# Designing a nanobody against serine acetyltransferase

The target is bacterial serine acetyltransferase, the enzyme that acetylates serine on the route to cysteine.

Target sequence: MFENIKADIARLGDGKASWRALARGLLSQGFQAILVYRFFHWLHTLNIPAQPVRFLVERTIEITTGISIPAKCDIGKGLRIHHFGGVILHPTTRLGDNCTLYHHVTIGDRGGHGGAASIGNNVMIGAGAKIIGEITIGDGCKIGANAVVNCDMPPDSTATSPPIILKRRQE

Starting nanobody sequence: QVQLQESGGGLVQAGGSLRLSCVASGRTNSDYRDVWFRQAPGKERKFVAAIRDGRTNYAESVKGRFTISRDNAKNTVHLQMNSLKPEDTAVYYCHSNDQKKFKTYWGKGTQVTVSS

Here is the predicted structure of the unmutated complex.
């Protein structure tokens, strides 16, 4: 738990887990949601029962930040969430080390089938991206804004949304 | 250390079939997501098919023509490729993701060439 949080704090600064980075992070909705996740994940790994307190705390953080990271998620150190709101992770989500998420990111299953994605290290997930199904996303991938990823990505790949289509309005 | 070795590539006429195999060695658990990627000359690697626990996924361009399967007893993943087209010409890579250790492995690739 603490080594992961130290790395999370380092992502808020210039690579150092300083008291200034911690102080700024405690004012950030993204970091608040990460801290709540780290605590209840740690209790989960120890098989310590946390209900009904976990439900109340998770519901509160979801309401106040718009970020839902279930305790069952397996997330590596150094998670960075930019902004807030509309971030929803399925409980079976796996994220590696040093990943970056923007607001309005969804990581979900395929309609209740097979679970959610396993995502490697150093992945950037742009605002509004949707990652759907039991797929693997390799290390170093970049997922562009509003991209929908529903198949496996090899390492160091980029997924983008389709280009816009410009049509002149009639008349 | 997990090692992957592809085989079964070659030259085939359009409309023909090939069966690729990927033999895994050094696996330490039974929960792997095995994937075939392909890379045409001058292009990026693209997803072809994946399998985990009998559940399969296919790229739209190969649905109905390719079938991925897995023989756990032999630690081997197969890709049956039917109704081959010249655009299927690529180096085919076996890729394996350890779902418990969160590690990935690549094979060295096997060449598939589909002539007109």
């Amino acid at each position: 738990m603490f080594e992961n949080i130290k790395a999370d704090i380092a992502r808020l600064g210039d690579g150092k887990a300083s008291w200034r980075a911690l102080a700024r992070g405690l004012l950030s909705q993204g970091f608040q949601a990460i801290l709540v996740y780290r605590f209840f994940h740690w209790l989960h790994t120890l098989n310590i029962p946390a209900q009904p307190v976990r439900f109340l705390v998770e519901r509160t953080i979801e309401i106040t930040t718009g970020i839902s990271i279930p305790a069952k998620c397996d997330i590596g150190k150094g998670l960075r969430i930019h902004h807030f709101g509309g971030v929803i992770l399925h409980p079976t989500t796996r994220l590696g080390d040093n990943c970056t998420l923007y607001h309005h990111v969804t990581i979900g299953d395929r309609g209740g089938h097979g679970g959610a994605a396993s995502i490697g290290n150093n992945v950037m997930i742009g605002a509004g991206a949707k990652i759907i199904g039991e797929i693997t996303i390799g290390d170093g991938c970049k997922i562009g804004a509003n991209a929908v990823v529903n198949c496996d990505m090899p390492p160091d790949s980029t997924a983008t949304s389709p280009p816009i289509i410009l049509k002149r309005r009639q008349e | 250390q997990v090692q992957l070795q592809e085989s079964g590539g070659g030259l085939v006429q359009a409309g023909g079939s090939l069966r690729l195999s990927c033999v895994a060695s050094g696996r330490t658990n039974s929960d792997y997501r095995d994937v075939w990627f392909r890379q045409a000359p001058g292009k990026e690697r693209k997803f072809v098919a994946a399998i985990r626990d009998g559940r399969t996924n296919y790229a739209e361009s190969v649905k109905g023509r390719f079938t991925i399967s897995r023989d756990n007893a032999k630690n081997t993943v197969h890709l049956q490729m039917n109704s081959l087209k010249p655009e299927d010409t690529a180096v085919y890579y076996c890729h394996s993701n350890d779902q418990k250790k969160f590690k990935t492995y690549w094979g060295k690739g096997t060449q598939v060439t589909v002539s007109s």

The site lies on target loops and includes acidic E134 and D152, basic R94, polar S118 and T136, and nonpolar I135 and P154. All structures and binding outcomes here are computed predictions, not measurements.

Each trial makes one replacement in the reference, meaning the best design so far. Numbering runs sequentially along each chain rather than by an antibody scheme, and CDR1, CDR2 and CDR3 are the binder's variable loops.

## Trial 1: R33->H

Binder R33, in CDR1, forms a salt bridge with target D152, hydrogen-bonds to the E134 backbone and rests against I135. Would R33->H tighten or loosen the grip on the target?

Result: Loosen it greatly, the prediction says, so the starting design remains the reference. No reliable bound arrangement emerges. Histidine, shorter and mostly neutral, probably cannot replace arginine's links.

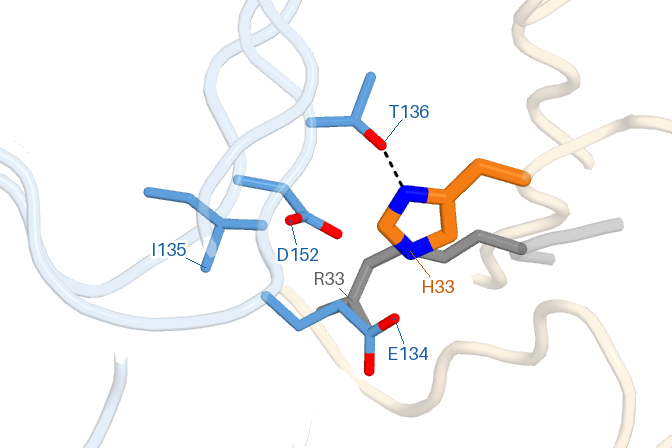
R33->H, with the old side chain in gray, the new one in orange and target E134, I135, T136 and D152 in blue. These views use one predicted model apiece and draw its polar contacts as dashes; the text follows the consensus of the predictions, so the two can differ.

## Trial 2: Q99->F

In the binder's CDR3, Q99 hydrogen-bonds to target S118 and, through its backbone, to R94. Is the Q99->F version a better binder than the reference?

Result: No, it is predicted to be poorer and is set aside. Its placement is uncertain, but a nonpolar ring may be a bad substitute for an amide among these polar neighbors.

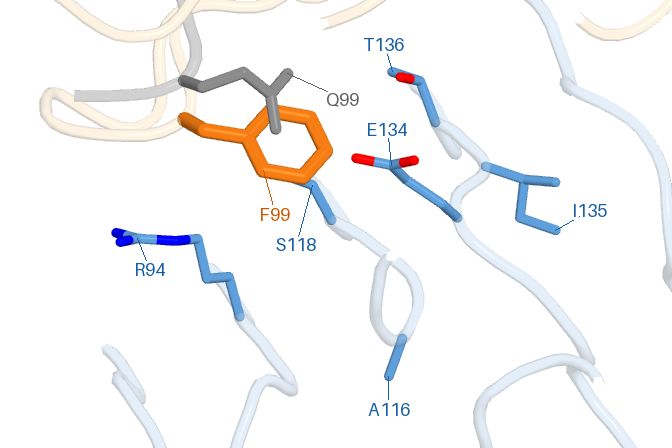
Q99->F beside target R94, S118 and T136.

## Trial 3: F102->Y

Binder F102, also in CDR3, lies against target R94, L95, S118, I119 and G120. What does F102->Y do to binding?

Result: It severely impairs predicted binding, and the reference stands. The model yields no trustworthy complex. Tyrosine adds only a hydroxyl, so there may be little room at the ring's tip.

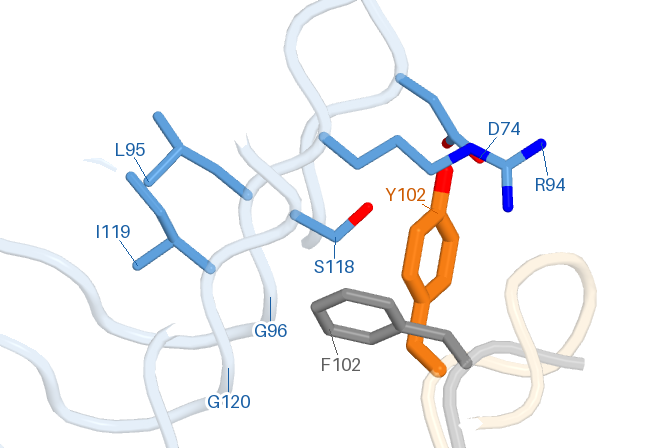
F102->Y, overlaid on the earlier design's pose, near target R94, L95, S118 and G120.

## Trial 4: F102->M

F102->M exchanges the same binder ring, which touches target R94, L95 and S118 through G120, for a flexible nonpolar chain. Does the variant lose or gain affinity?

Result: It gains predicted affinity and becomes the reference. M102 touches just R94 and S118, while binder N97 acquires a hydrogen bond to target T136. Methionine may let CDR3 settle more comfortably, even though it covers less of the target.

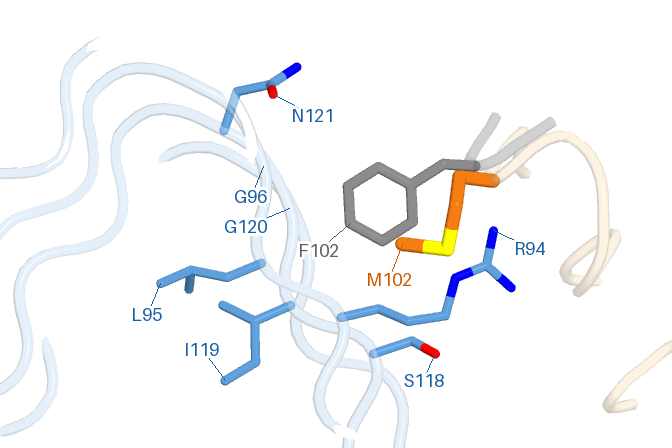
F102->M among target R94, L95, S118, I119 and G120.

## Trial 5: R33->G

Binder R33 pairs with target D152, bonds to the E134 backbone and leans on E134 and I135. Glycine has no side chain. Should R33->G be avoided?

Result: Yes, computed binding drops steeply, so R33 stays. The variant finds no convincing position, plausibly because both the charge pairing and the packing are gone.

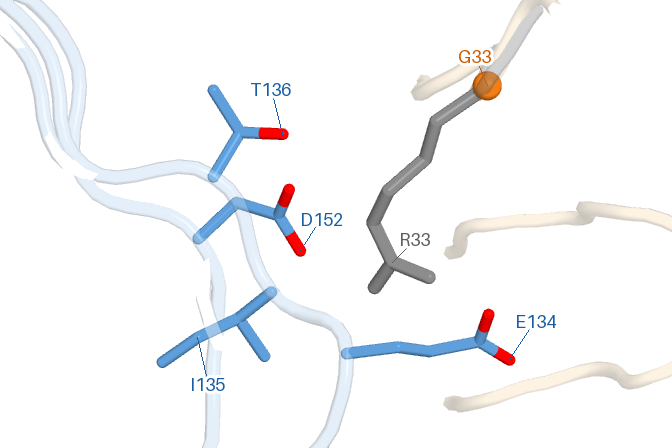
R33->G, overlaid on the earlier design's pose, with target E134, I135 and D152.

## Trial 6: R55->L

In the binder's CDR2, R55 forms a salt bridge with target E134 and touches G114. Does R55->L damage binding?

Result: It does; modelled binding suffers badly, and the replacement is dropped. The new contacts cannot be trusted, but leucine has no charge to offer E134, a likely cost.

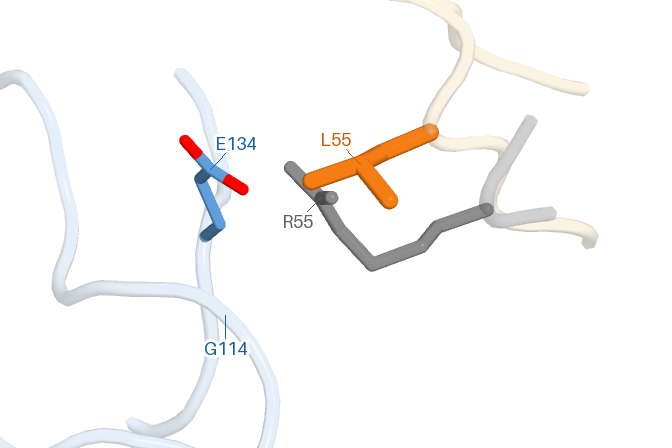
R55->L next to target G114 and E134.

## Trial 7: R52->N

Binder R52, another CDR2 arginine, lies against target E134 and pairs with its charge. Would R52->N tighten or loosen the grip?

Result: The predicted grip is far looser, and R52 is retained. No dependable complex emerges. Short, neutral asparagine gives up arginine's reach and its charged guanidinium tip, either of which may matter.

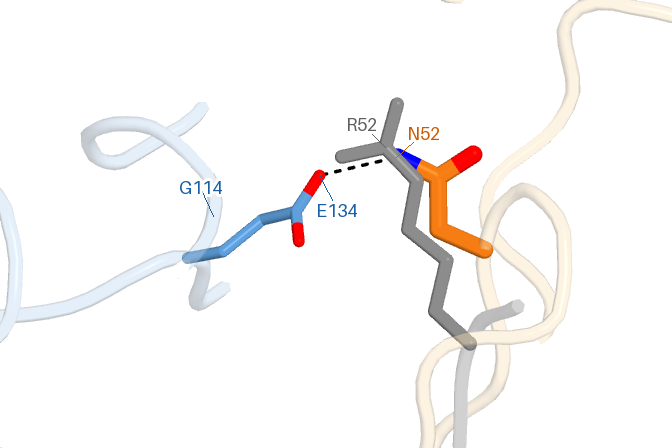
R52->N with target G114 and E134.

## Trial 8: K100->L

Binder K100, in CDR3, hydrogen-bonds through its backbone to target R94. Does K100->L make a better binder than the reference?

Result: No, it is expected to bind far more poorly and is discarded. Its position on the target is unresolved. Leucine has the same backbone, so the original contact does not explain the loss.

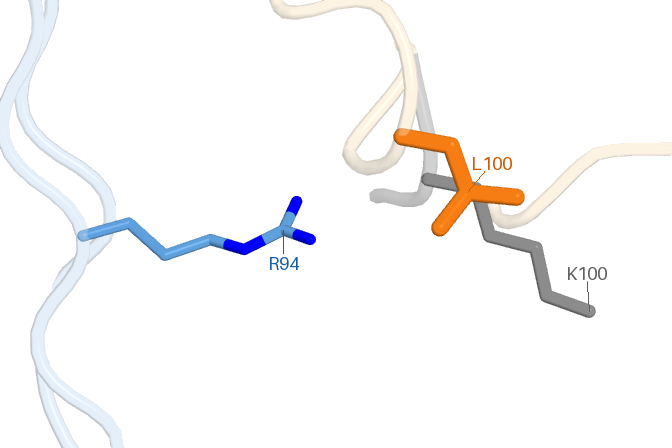
K100->L beside target R94.

## Trial 9: R55->Y

R55->Y puts an aromatic ring and a hydroxyl where the binder's arginine meets target G114 and pairs with E134. How does binding respond?

Result: It is heavily impaired in the prediction, leaving the reference unchanged. The bound geometry is uncertain. Tyrosine can donate a hydrogen bond, but that seems no substitute for arginine beside E134.

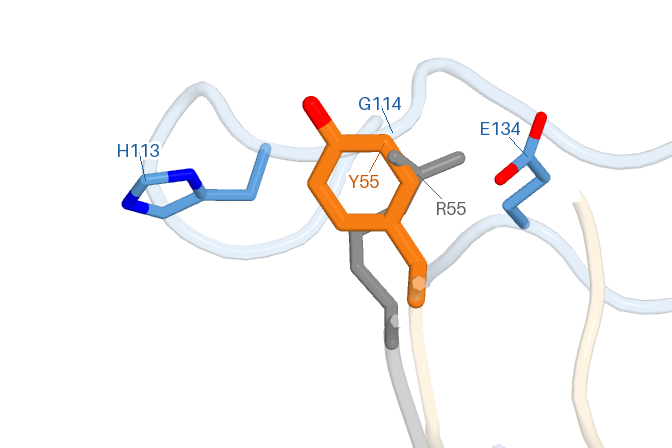
R55->Y near target H113, G114 and E134.

## Trial 10: N57->T

Binder N57, in CDR2, only grazes target R110 and N150. Does the N57->T variant lose or gain affinity?

Result: It loses much of its predicted affinity, so N57 stays. The model cannot place it reliably. Such light contacts do not explain the result, though threonine's branching near the backbone might disturb the loop.

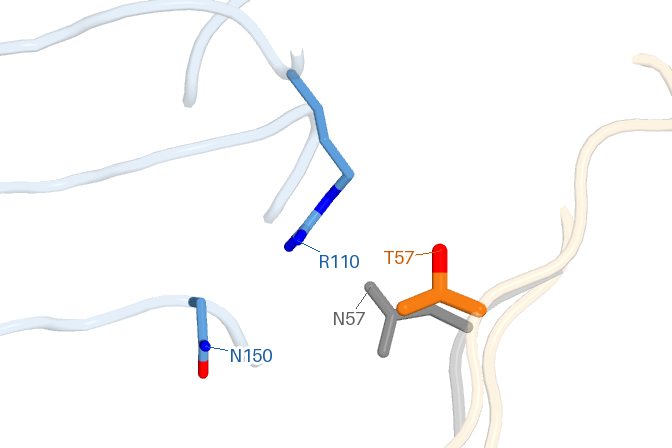
N57->T with target R110 and N150.

## Trial 11: R33->Y

R33->Y brings a bulky ring to the binder position that contacts target E134 and I135 and forms the D152 salt bridge. Should it be avoided?

Result: Yes, predicted binding falls sharply, and the reference holds. No credible docking results. A ring could offer packing, but presumably cannot reproduce arginine's polar links.

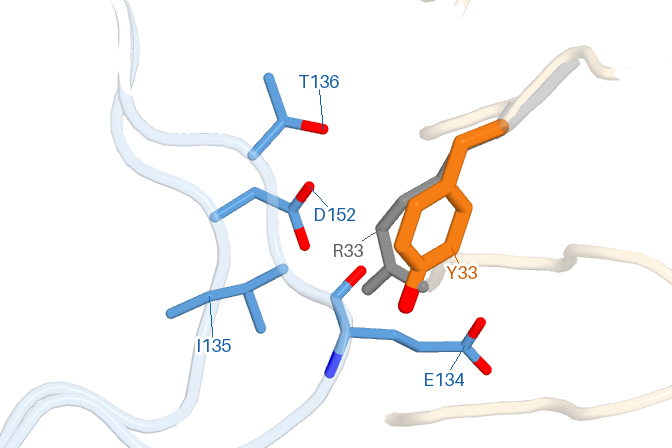
R33->Y, overlaid on the earlier design's pose, beside target E134, I135 and D152.

## Trial 12: Q99->R

In the current reference, binder Q99 hydrogen-bonds through its backbone to target R94. Does Q99->R damage binding?

Result: It does; computed binding suffers greatly, and Q99 is kept. The complex is poorly defined. Repulsion from R94 is possible, and since phenylalanine also fares worse, added bulk may be unwelcome here.

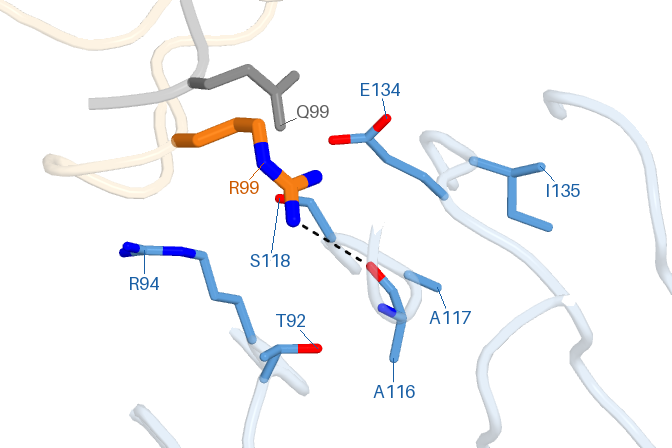
Q99->R among target T92, R94, S118 and E134.

## Trial 13: R33->K

R33->K preserves the binder's positive charge where arginine pairs with target D152, bonds to the E134 backbone and touches I135. Would it tighten or loosen the grip?

Result: Loosen it greatly, according to the model, which finds no secure placement. R33 remains. Charge alone appears insufficient: arginine's broad, flat tip may reach D152 and the E134 backbone at once, as none of its tested substitutes seems able to do.

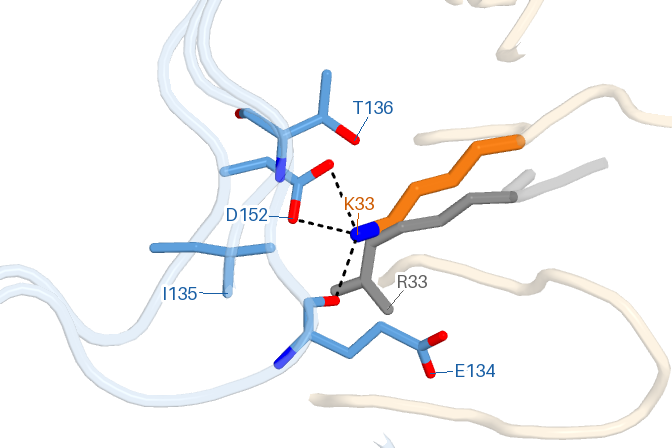
R33->K near target E134, I135, T136 and D152.

## Trial 14: R52->K

Binder R52 rests on target E134 and forms a salt bridge with it; lysine carries the same charge. Is the R52->K version a better binder than the reference?

Result: No, it is predicted to be far poorer and is not adopted. Yet K52 keeps both interactions, and binder N57 gains a hydrogen bond to the backbone of target N150. These contacts do not account for the loss, although the two replacements at 52 together suggest that arginine's shape matters.

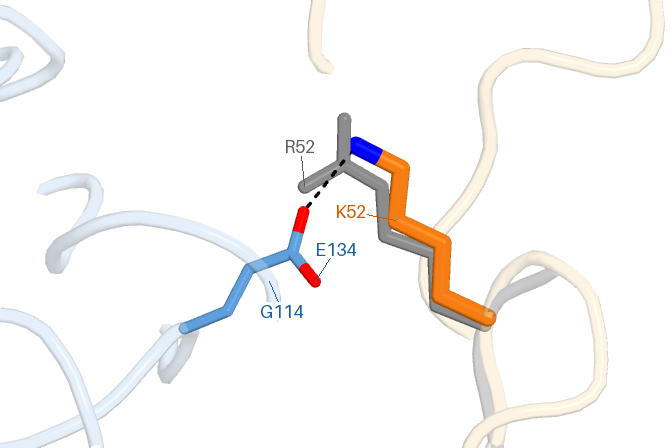
R52->K beside target G114 and E134.

## Trial 15: N97->H

Binder N97, in CDR3, sits against target T136 and hydrogen-bonds to it. What does N97->H do to binding?

Result: It greatly improves predicted binding, and H97 joins M102 in the new reference. Histidine makes the same kinds of contact with T136, so those alone do not explain the gain. Its ring may fill the space more snugly or hold the hydrogen bond at a better angle.

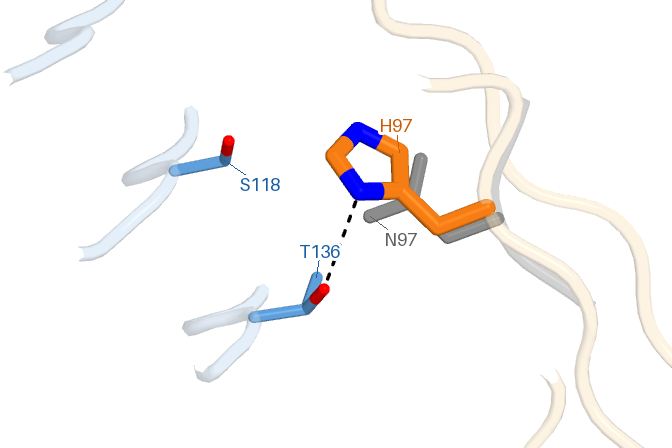
N97->H with target S118 and T136.

## Trial 16: A50->V

Binder A50, in CDR2, makes only glancing contact with target D152. Does the A50->V variant lose or gain affinity?

Result: It loses a great deal of computed affinity, so A50 stays. No clear bound structure emerges. Valine's extra methyl groups might crowd D152, the partner of binder R33.

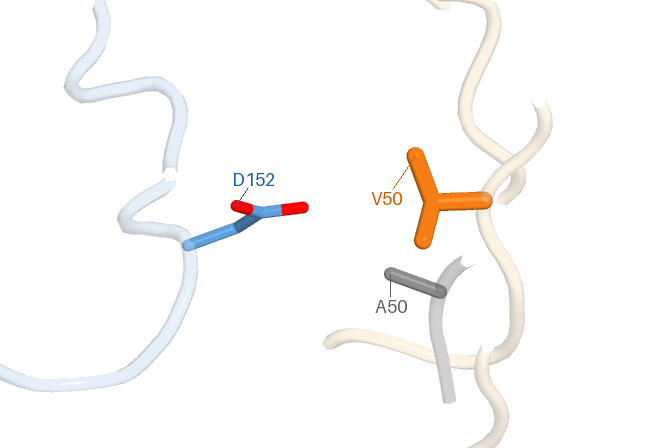
A50->V next to target D152.

## Trial 17: R55->K

Binder R55 now meets the target through its salt bridge with E134, and lysine is also positive. Should R55->K be avoided?

Result: Yes, predicted binding drops a long way, and the reference is unchanged. The variant's placement is unreliable. With leucine and tyrosine also losing, this position seems to need arginine's reach or hydrogen-bonding geometry.

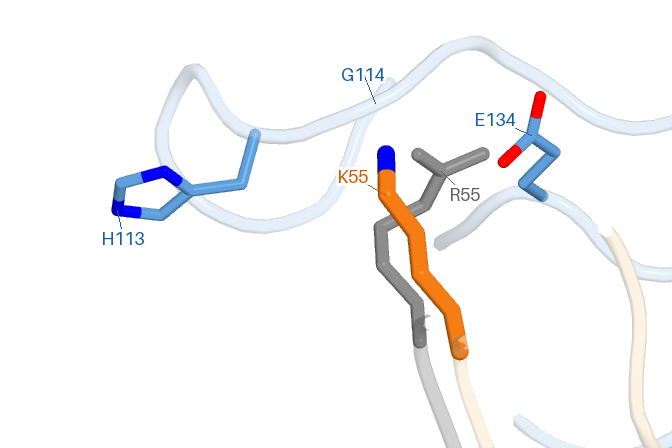
R55->K near target H113, G114 and E134.

## The final design

The best design carries F102->M and N97->H, both in CDR3. It is predicted to bind far better than the starting nanobody, and its interface is modelled with confidence.

Final sequence: QVQLQESGGGLVQAGGSLRLSCVASGRTNSDYRDVWFRQAPGKERKFVAAIRDGRTNYAESVKGRFTISRDNAKNTVHLQMNSLKPEDTAVYYCHSHDQKKMKTYWGKGTQVTVSS

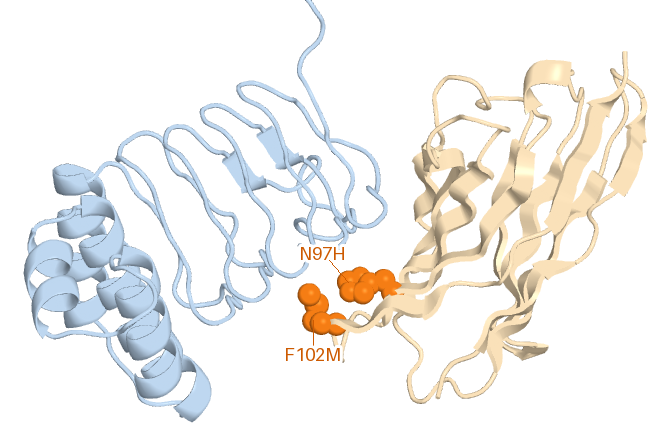
The whole final complex, with the target in pale blue, the binder in pale orange and the side chains from N97->H and F102->M as orange spheres.

## What this target wants from a binder

The predictions favor arginines facing the target's acidic residues. Binder R33 links D152 to the E134 backbone, while R52 and R55 form salt bridges with E134. In the final model, R52 also hydrogen-bonds to the backbone of target G114.

In the binder's CDR3, they favor histidine at 97 against target T136, glutamine at 99 bonding to target R94, and flexible methionine at 102 against target R94 and S118. Binder V35 and the framework residues F37, R45, F47 and W106 cover the target stretch from C151 to P154, though no trial tests them.

The predictions argue against replacing R33, R52 or R55, even with lysine, and against phenylalanine or arginine at 99 and tyrosine at 102. They also favor keeping binder A50, N57 and K100: a residue with only a faint or backbone contact is not necessarily free to change.